# Designing a minibinder against the GTP-binding protein Era

The surface that this binder covers on Era, a GTP-binding protein from Rhodospirillaceae, centres on a strand with an accessible backbone. On one side lie a hydrophobic patch and a helix that ends in a short loop. On the other is a region rich in acidic side chains.

The target sequence, which may be a single domain of the protein: MDQARLKSKIIIDAIIRICNDRGLPVTVARLGDPDAGSIYIKVSNIVYDCLIYTQQRQTDETIKWVETPTKDILSETEADAYLERQIKYDQDVWVVEIEDPKHRNPFD

The starting design, a helical minibinder of 89 residues: SKERLLELFLRAVDVLMDEELREYNEQQVREYFKRHGGKLSEEELKQLLHRFAHRMGKYTKREGKERGEPEEAKRLLRELRRIVAEADQ

In silico complex, binder last:
């Protein structure tokens, strides 16, 4: 791997800083493993239409933020069910919630 | 005042959330208000605090409730819940 992935806590701190710089409300909803815990970013508007982003290693070995489980807007019920399932399978995951009417990945 | 509403909310977070999540969420809410609070009306702040409470309440640990709060803190928590619920109406 040419470049190691940043520690998860550092990525979380960066998300918070980016959101504060942009004036977007952000909440850490679940603590994960600070070094390697997978990170799920739930991005919603004020009526709770949601997208979820997570990091995925691509076939060319780059790491990208991708929409999961789908690129389509999720209801809050659908988003929460998906996140609860991820937490059930991996208790070390982080969940961060961002309020952004444009549903952006904070790193774009 | 907006500052009073924020302090009531942060005191409620101190009571309701476990210690590790509390540090993250208090720090970021204080920073958000410091940088952007001047742009919010009091009503916008109430609605924002309601949305924060909604998000934080979803992932609160069952066993992570803090203990032994003074009666005044319990009254502040009830007032905060009422203020946040009114913003939802």
């Amino acid at each position: 791997m040419d470049q190691a992935r940043l520690k998860s806590k550092i990525i979380i701190d960066a998300i918070i800083r980016i959101c504060n710089d942009r004036g977007l409300p952000v909440t850490v909803a679940r603590l994960g493993d600070p070094d390697a815990g997978s990170i799920y970013i739930k991005v919603s508007n004020i009526v709770y239409d949601c997208l979820i982003y997570t990091q995925q290693r691509q076939t060319d070995e780059t790491i990208k933020w991708v929409e999961t489980p789908t690129k389509d807007i999720l209801s809050e019920t659908e988003a929460d069910a998906y996140l609860e399932r991820q937490i059930k399978y991996d208790q070390d995951v982080w969940v961060v919630e961002i309020e952004d009417p444009k549903h952006r990945n904070p790193f774009d | 005042s907006k500052e009073r509403l924020l302090e009531l909310f942060l005191r409620a977070v101190d009571v309701l959330m476990d210690e590790e999540l509390r540090e993250y969420n208090e720090q970021q809410v204080r920073e958000y208000f410091k940088r952007h609070g001047g742009k919010l009306s009091e009503e916008e702040l109430k609605q924002l605090l309601h949305r924060f409470a909604h998000r934080m309440g979803k992932y609160t640990k069952r066993e992570g409730k803090e203990r032994g709060e003074p009666e005044e803190a319990k009254r502040l928590l009830r007032e905060l819940r009422r203020i946040v619920a009114e913003a939802d109406q």

Binder helix 2 runs from the patch around target Leu31 and Trp94, past Val28 in the strand, to the loop at Gly23. Helix 3 faces target Tyr48 and the acidic residues Glu76, Asp80, Glu97 and Glu99.

All structures and outcomes here come from computational prediction and assessment of the interface, not from measurement. Each mutant is made from, and compared with, the best design so far, called the incumbent.

## The central strand and the binder's periphery

The first mutation, D88E, lengthens an acidic side chain in binder helix 4 that has no stable contact with Era. It is predicted to be neutral, and the starting design stays. Glu88 makes no lasting contact either, which probably explains the result.

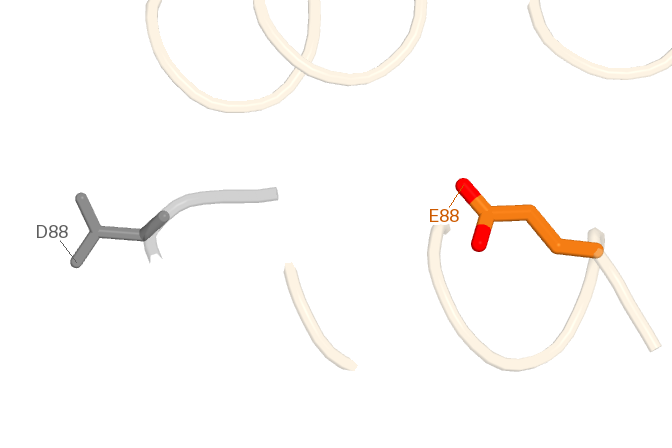
D88E, with the old side chain in gray overlaid on the new pose and the new one in orange; target residues, otherwise blue, are too distant to appear. These views use one predicted model apiece and draw its polar contacts as dashes; the text follows the consensus of the predictions, so the two can differ.

N25M+D88E repeats that change and also replaces binder Asn25, which lies against target Val28 and hydrogen-bonds to its backbone. The mutant is predicted to bind far worse and is dropped. It cannot be placed reliably on Era. Since D88E alone is neutral, the likely cause is Met25, which lacks the amide that pairs with the strand.

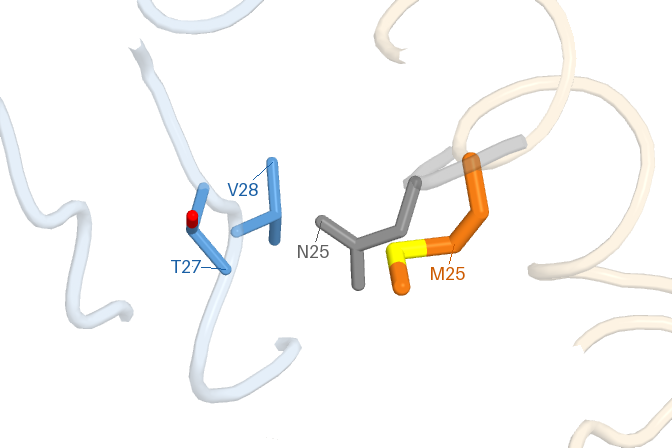
N25M overlaid on the earlier pose, beside target Thr27 and Val28.

E3M+Y59I alters binder Glu3, which has no persistent target contact, and Tyr59, which rests on target Ala29. The pair is predicted to be advantageous, and both mutations enter the incumbent. Met3 stays off the interface, while Ile59 touches both Ala29 and Glu97 of Era. Binder Arg51 gains target Tyr48, and binder Arg62 reaches Asp80, though near the like charge of Lys42. Some contacts along target Leu24 to Val26 are lost. A compact side chain at 59 may let helix 3 settle differently, but neither mutation is tested alone.

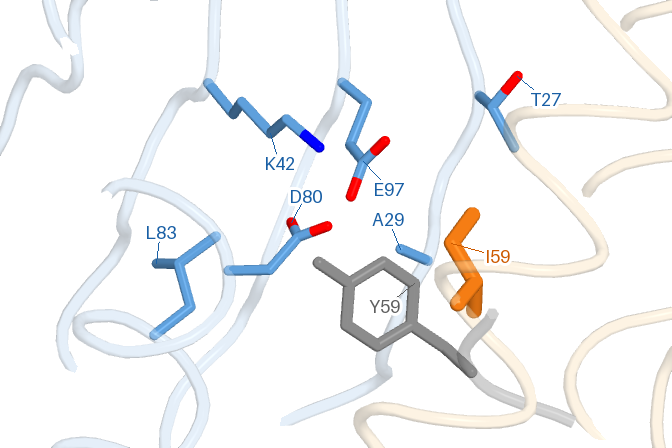
Y59I among target Thr27, Ala29, Lys42, Asp80, Leu83 and Glu97.

R4A+L40M changes Arg4 in binder helix 1 and Leu40 in a binder loop, neither in regular contact with Era. The predicted effect is neutral, so the incumbent stands. Both replacements also stay clear of the target, apparently leaving the interface undisturbed.

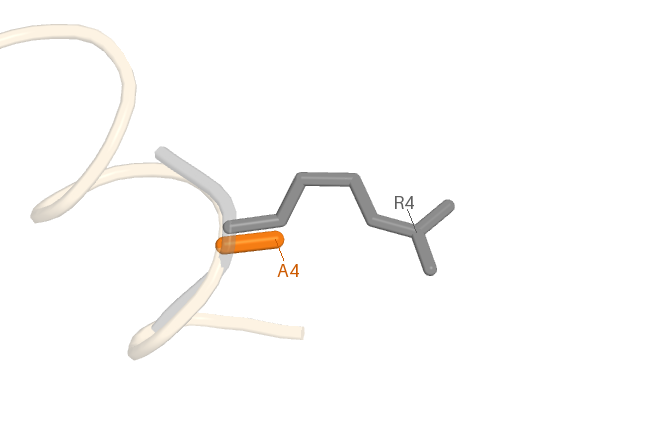
R4A, with no target residue near enough to show.

N25W+Y32V puts a bulky ring in place of the binder asparagine that bonds to target Val28. It also shortens binder Tyr32, which covers target Gly23 and Pro25 and hydrogen-bonds to the Gly23 backbone. The combination is predicted to be severely damaging. No dependable binding arrangement emerges. Crowding at the strand and lost packing at the loop are both plausible, and this mutant cannot separate them.

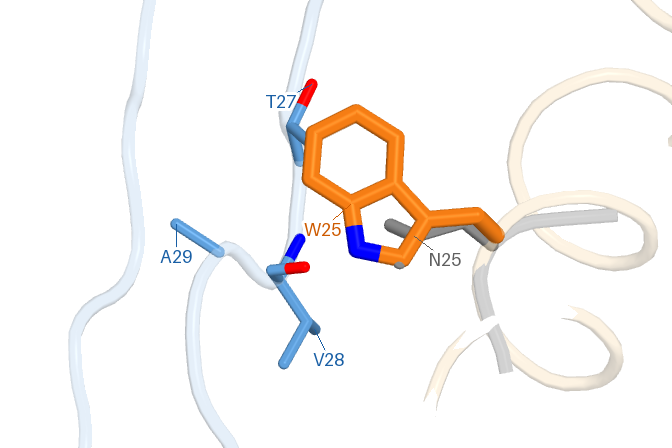
N25W overlaid on the earlier pose, with target Thr27, Val28 and Ala29.

## The flanks of the strand

H50F replaces a binder histidine that only grazes target Tyr48. It is predicted to be tolerated, without a gain that would keep it. Phe50 finds no steady partner, suggesting that this position is too peripheral for a hydrophobic ring to help.

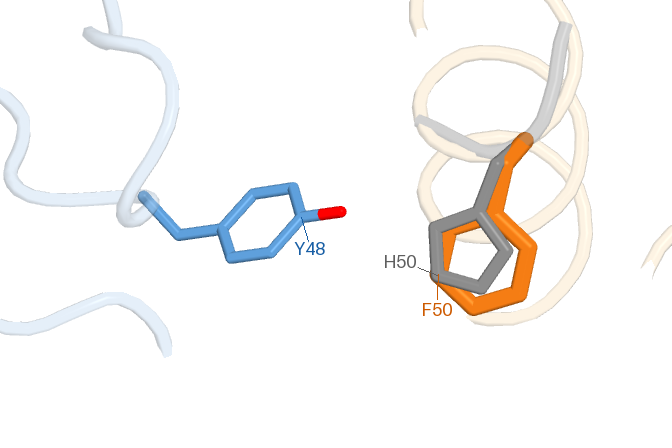
H50F near target Tyr48.

L21R+F52P changes binder Leu21, which lies along target Val28 through Leu31, and binder Phe52, which brushes Thr27. Predicted binding is far worse. The modelled complex is too uncertain to give contacts. Arginine brings a charge into a largely nonpolar contact, and proline tends to break a helix, so either could be responsible.

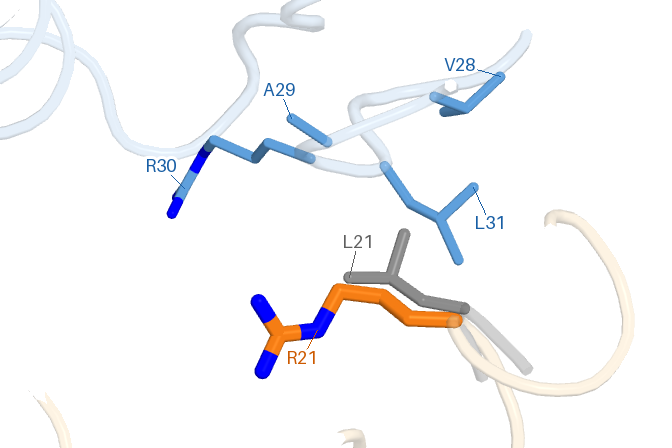
L21R with target Val28, Ala29, Arg30 and Leu31.

Y32T removes the binder ring that lies over target Gly23 and Pro25, this time with no accompanying mutation. It is predicted to be strongly deleterious. Thr32 merely skims target Asn20. Farther away, binder Arg62 leaves target Asp80 and Leu83, while binder Lys58 gains salt bridges to Glu76 and Asp80. Threonine is probably too short to reach the loop, and the new ion pairs do not appear to compensate.

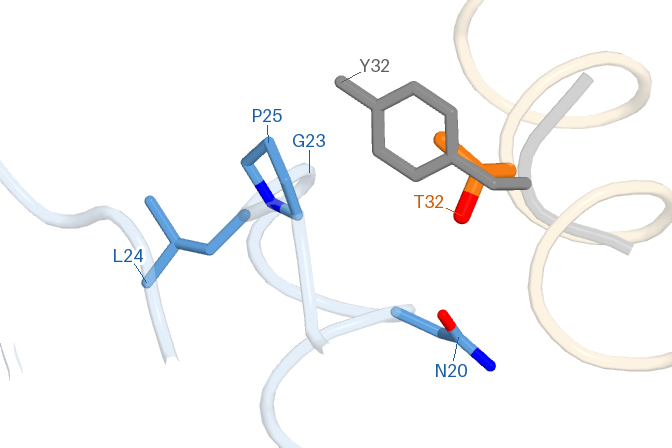
Y32T beside target Asn20, Gly23, Leu24 and Pro25.

## The acidic region and outlying positions

E20M+R51Q removes two binder charges. Glu20 leans on target Leu31, while Arg51 lies against target Ile46 and Tyr48 and forms a salt bridge with Glu99. This mutant is predicted to bind much worse. It has no well-defined position on Era. Loss of the salt bridge is a reasonable suspect, although a contribution from Met20 cannot be excluded.

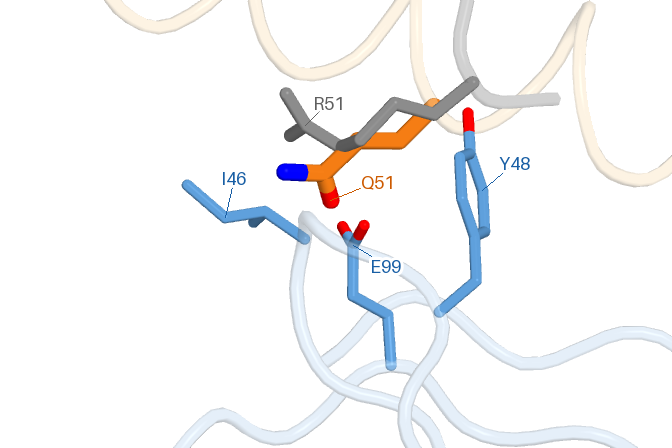
R51Q overlaid on the earlier pose, with target Ile46, Tyr48 and Glu99.

R51D reverses the binder charge facing target Glu99 and shortens the side chain. The change is predicted to be highly damaging. Asp51 hydrogen-bonds to target Tyr48, but loses the arginine's packing and sets a negative charge near Glu99. Binder Ile59 and Arg62 lose contacts too. Repulsion and reduced reach probably loosen this side of the interface.

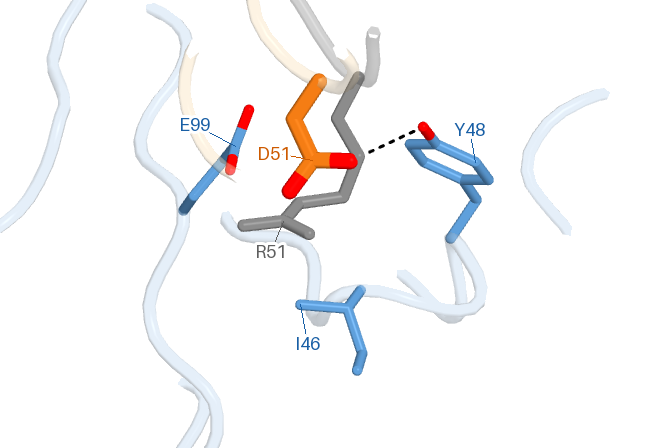
R51D facing target Ile46, Tyr48 and Glu99.

K65R exchanges one positive residue for another at a helix 3 position with no sustained target contact. It is predicted to be neutral and is not retained. Arg65 also finds no regular partner, so its extra hydrogen-bonding capacity seems to go unused.

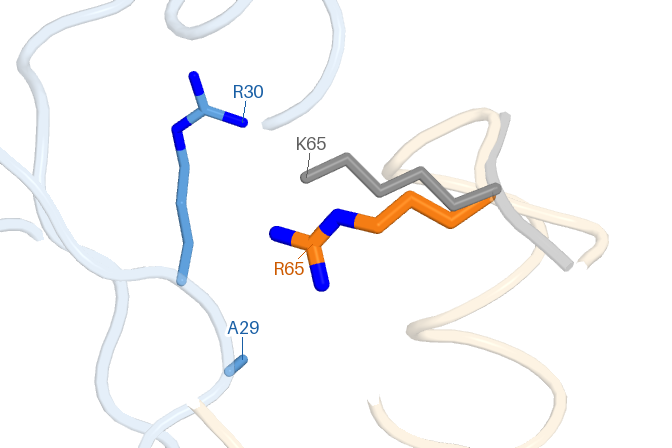
K65R with target Ala29 and Arg30.

L40M returns on its own, at the binder loop position that does not engage Era. It is predicted to be tolerated, and the incumbent is unchanged. Met40 remains outside the interface. Binder Tyr32 picks up a contact with target Leu24, apparently too minor to matter.

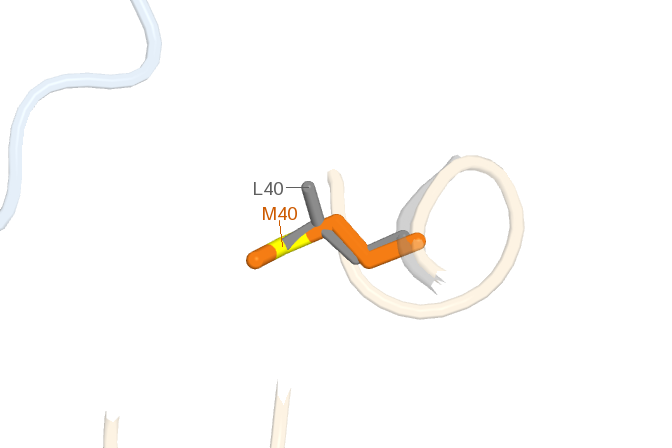
L40M, with no target residue within drawing distance.

## Across the interface, from hydrophobic patch to loop

Y24N puts a small polar residue in place of binder Tyr24, which nestles among target Ile16, Val28, Leu31 and Trp94. The mutant is predicted to bind far worse. Asn24 holds none of these contacts, and binder Ile59 and Arg62 lose packing across the interface. The hydrophobic patch probably needs a broad side chain to cover it.

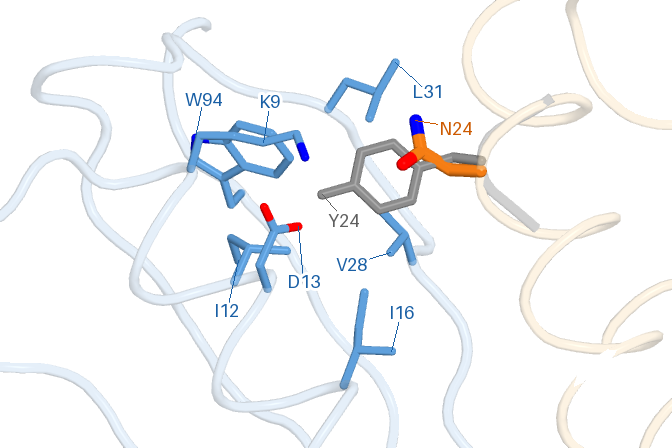
Y24N among target Lys9, Ile12, Asp13, Ile16, Val28, Leu31 and Trp94.

N25I gives the binder a branched hydrocarbon where asparagine bonds to the backbone of target Val28. The prediction is strongly deleterious. No trustworthy placement is found, as with the mutants carrying methionine or tryptophan here. This single mutation supports the inference that the site needs a small polar group to satisfy the strand backbone, which hydrophobic bulk cannot supply.

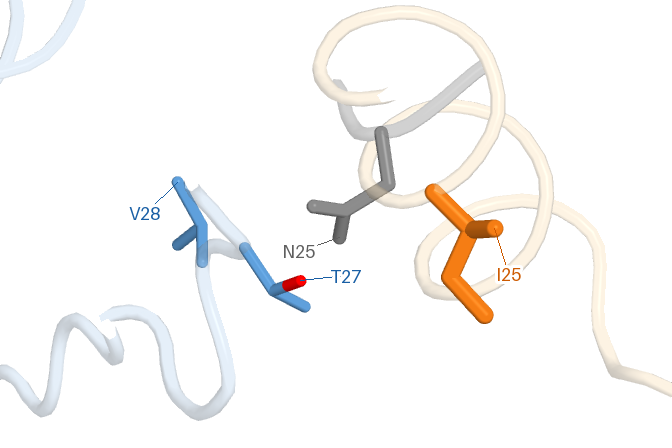
N25I overlaid on the earlier pose, next to target Thr27 and Val28.

R51Y offers an aromatic ring in place of the binder arginine that spans target Ile46, Tyr48 and Glu99. Binding is predicted to be much worse. The binder's position becomes uncertain. Glutamine, aspartate and tyrosine all lack the positive charge, so pairing with Glu99 is a likely common requirement.

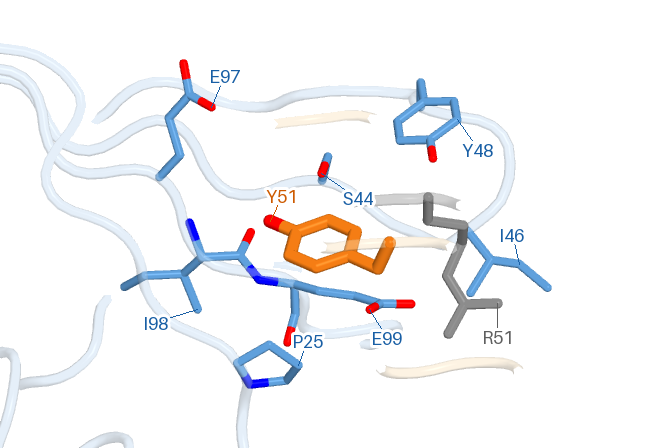
R51Y with nearby target residues including Ile46, Tyr48, Glu97 and Glu99.

Y32M+E63Q replaces the binder tyrosine on target Gly23 and Pro25, and neutralizes binder Glu63, which forms a salt bridge with target Arg30. The pair is predicted to be damaging. Met32 only brushes Pro25, and Gln63 trades its salt bridge for a faint contact with target Ala29. Contacts also shift around target Tyr48 and Asp80. The setback is smaller than with Y32T, perhaps because methionine reaches farther, but each mutation's share is unknown.

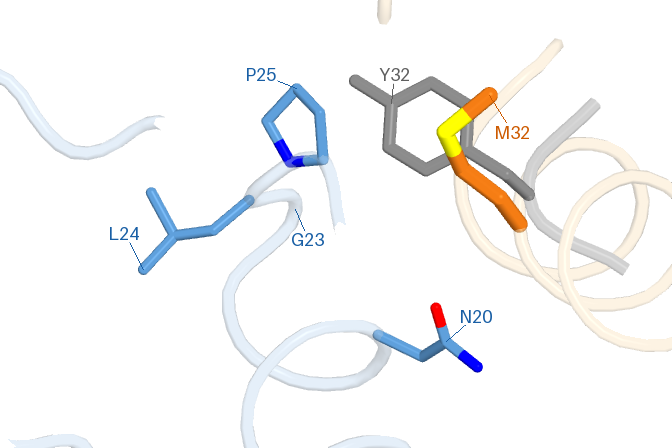
Y32M beside target Asn20, Gly23, Leu24 and Pro25.

H36L changes the binder histidine that hydrogen-bonds to the backbone of target Asn20 and touches Gly23. It is predicted to be severely deleterious. Leu36 still touches Gly23 but cannot make the hydrogen bond, and binder Tyr32 loses its hold on that glycine. The histidine may both fasten the end of helix 2 and position the neighbouring ring.

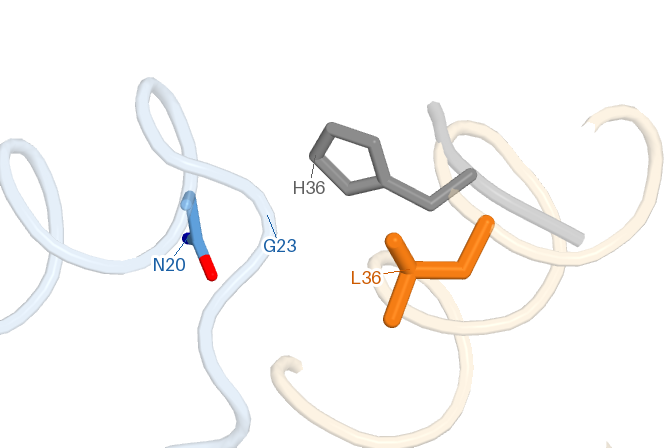
H36L with target Asn20 and Gly23.

## The margins of the contact face

T60V swaps a hydroxyl for a methyl group at a position in binder helix 3 that has no stable contact with Era. It is predicted to be strongly beneficial and joins the incumbent. Val60 does not engage the target either. However, binder Arg55 now hydrogen-bonds to target Thr27 and lies against Glu97, and binder Lys58 pairs with Glu76. Binder Arg62 moves away from the like charge of target Lys42. The hydrogen bond from binder Tyr32 to Gly23 is lost, as is the contact from binder Ile59 to Glu97. Valine may improve the binder's internal packing and so adjust helix 3, though the contacts do not establish this.

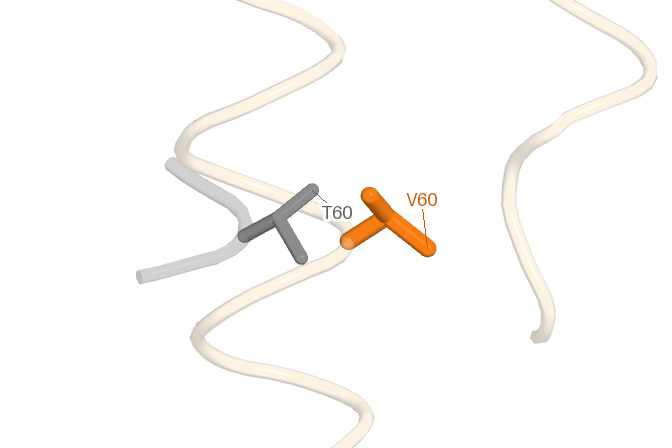
T60V, with no target residue close enough to appear.

D18A+F52Y alters binder Asp18 and Phe52, which lightly touch target Leu31 and Thr27, respectively. The pair is predicted to be neutral and is not carried forward. Both new residues remain marginal contacts. Binder Arg35 gains target Asn20 while binder Arg55 loses its hydrogen bond to Thr27, changes that may roughly cancel.

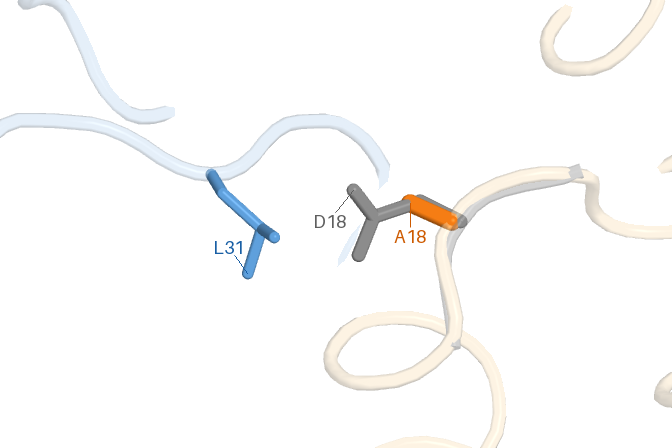
D18A near target Leu31.

## The whole interface

The best design overall carries E3M+Y59I+T60V. It is predicted to bind far better than the starting design, and its interface is modelled with confidence.

Its sequence: SKMRLLELFLRAVDVLMDEELREYNEQQVREYFKRHGGKLSEEELKQLLHRFAHRMGKIVKREGKERGEPEEAKRLLRELRRIVAEADQ

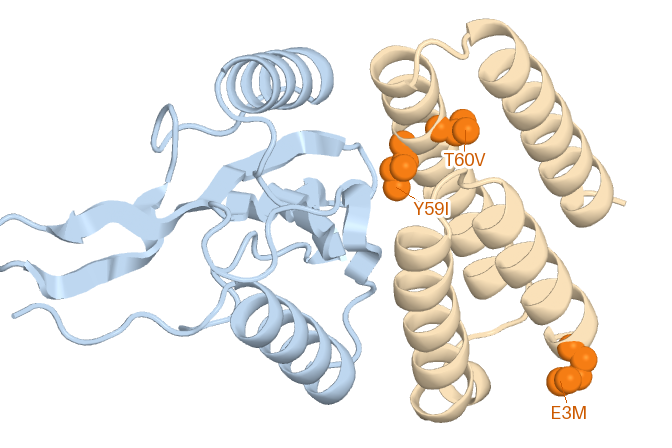
The final complex, with Era in pale blue, the binder in pale orange and the side chains that differ from the start as orange spheres.

On binder helix 2, the predictions favor large rings for packing alongside polar groups that bond to Era's backbone. Tyr24 covers the hydrophobic patch and, in the final model, hydrogen-bonds to target Lys9 and Asp13. Binder Tyr32 reaches target Pro25, and its bulk seems more important than its hydrogen bond, which the final design lacks. Binder Asn25 and His36 bond to the backbones of target Val28 and Asn20. Leucine suits binder position 21, although it is changed only as part of a pair.

On helix 3, the predictions favor positive side chains facing the acidic region, most clearly Arg51 opposite target Glu99. Binder Arg55, Lys58 and Arg62 also form modelled salt bridges but are never mutated. Valine is favored over threonine at 60, and isoleucine at 59 is favored in combination with Met3.

The changes to avoid, by these predictions, are shrinking binder Tyr24 or Tyr32, making Asn25 or His36 hydrophobic, and removing the charge of Arg51. Proline within helix 3 is also suspect. The substitutions tried at binder positions 4, 18, 40, 50, 65 and 88 offer no predicted gain.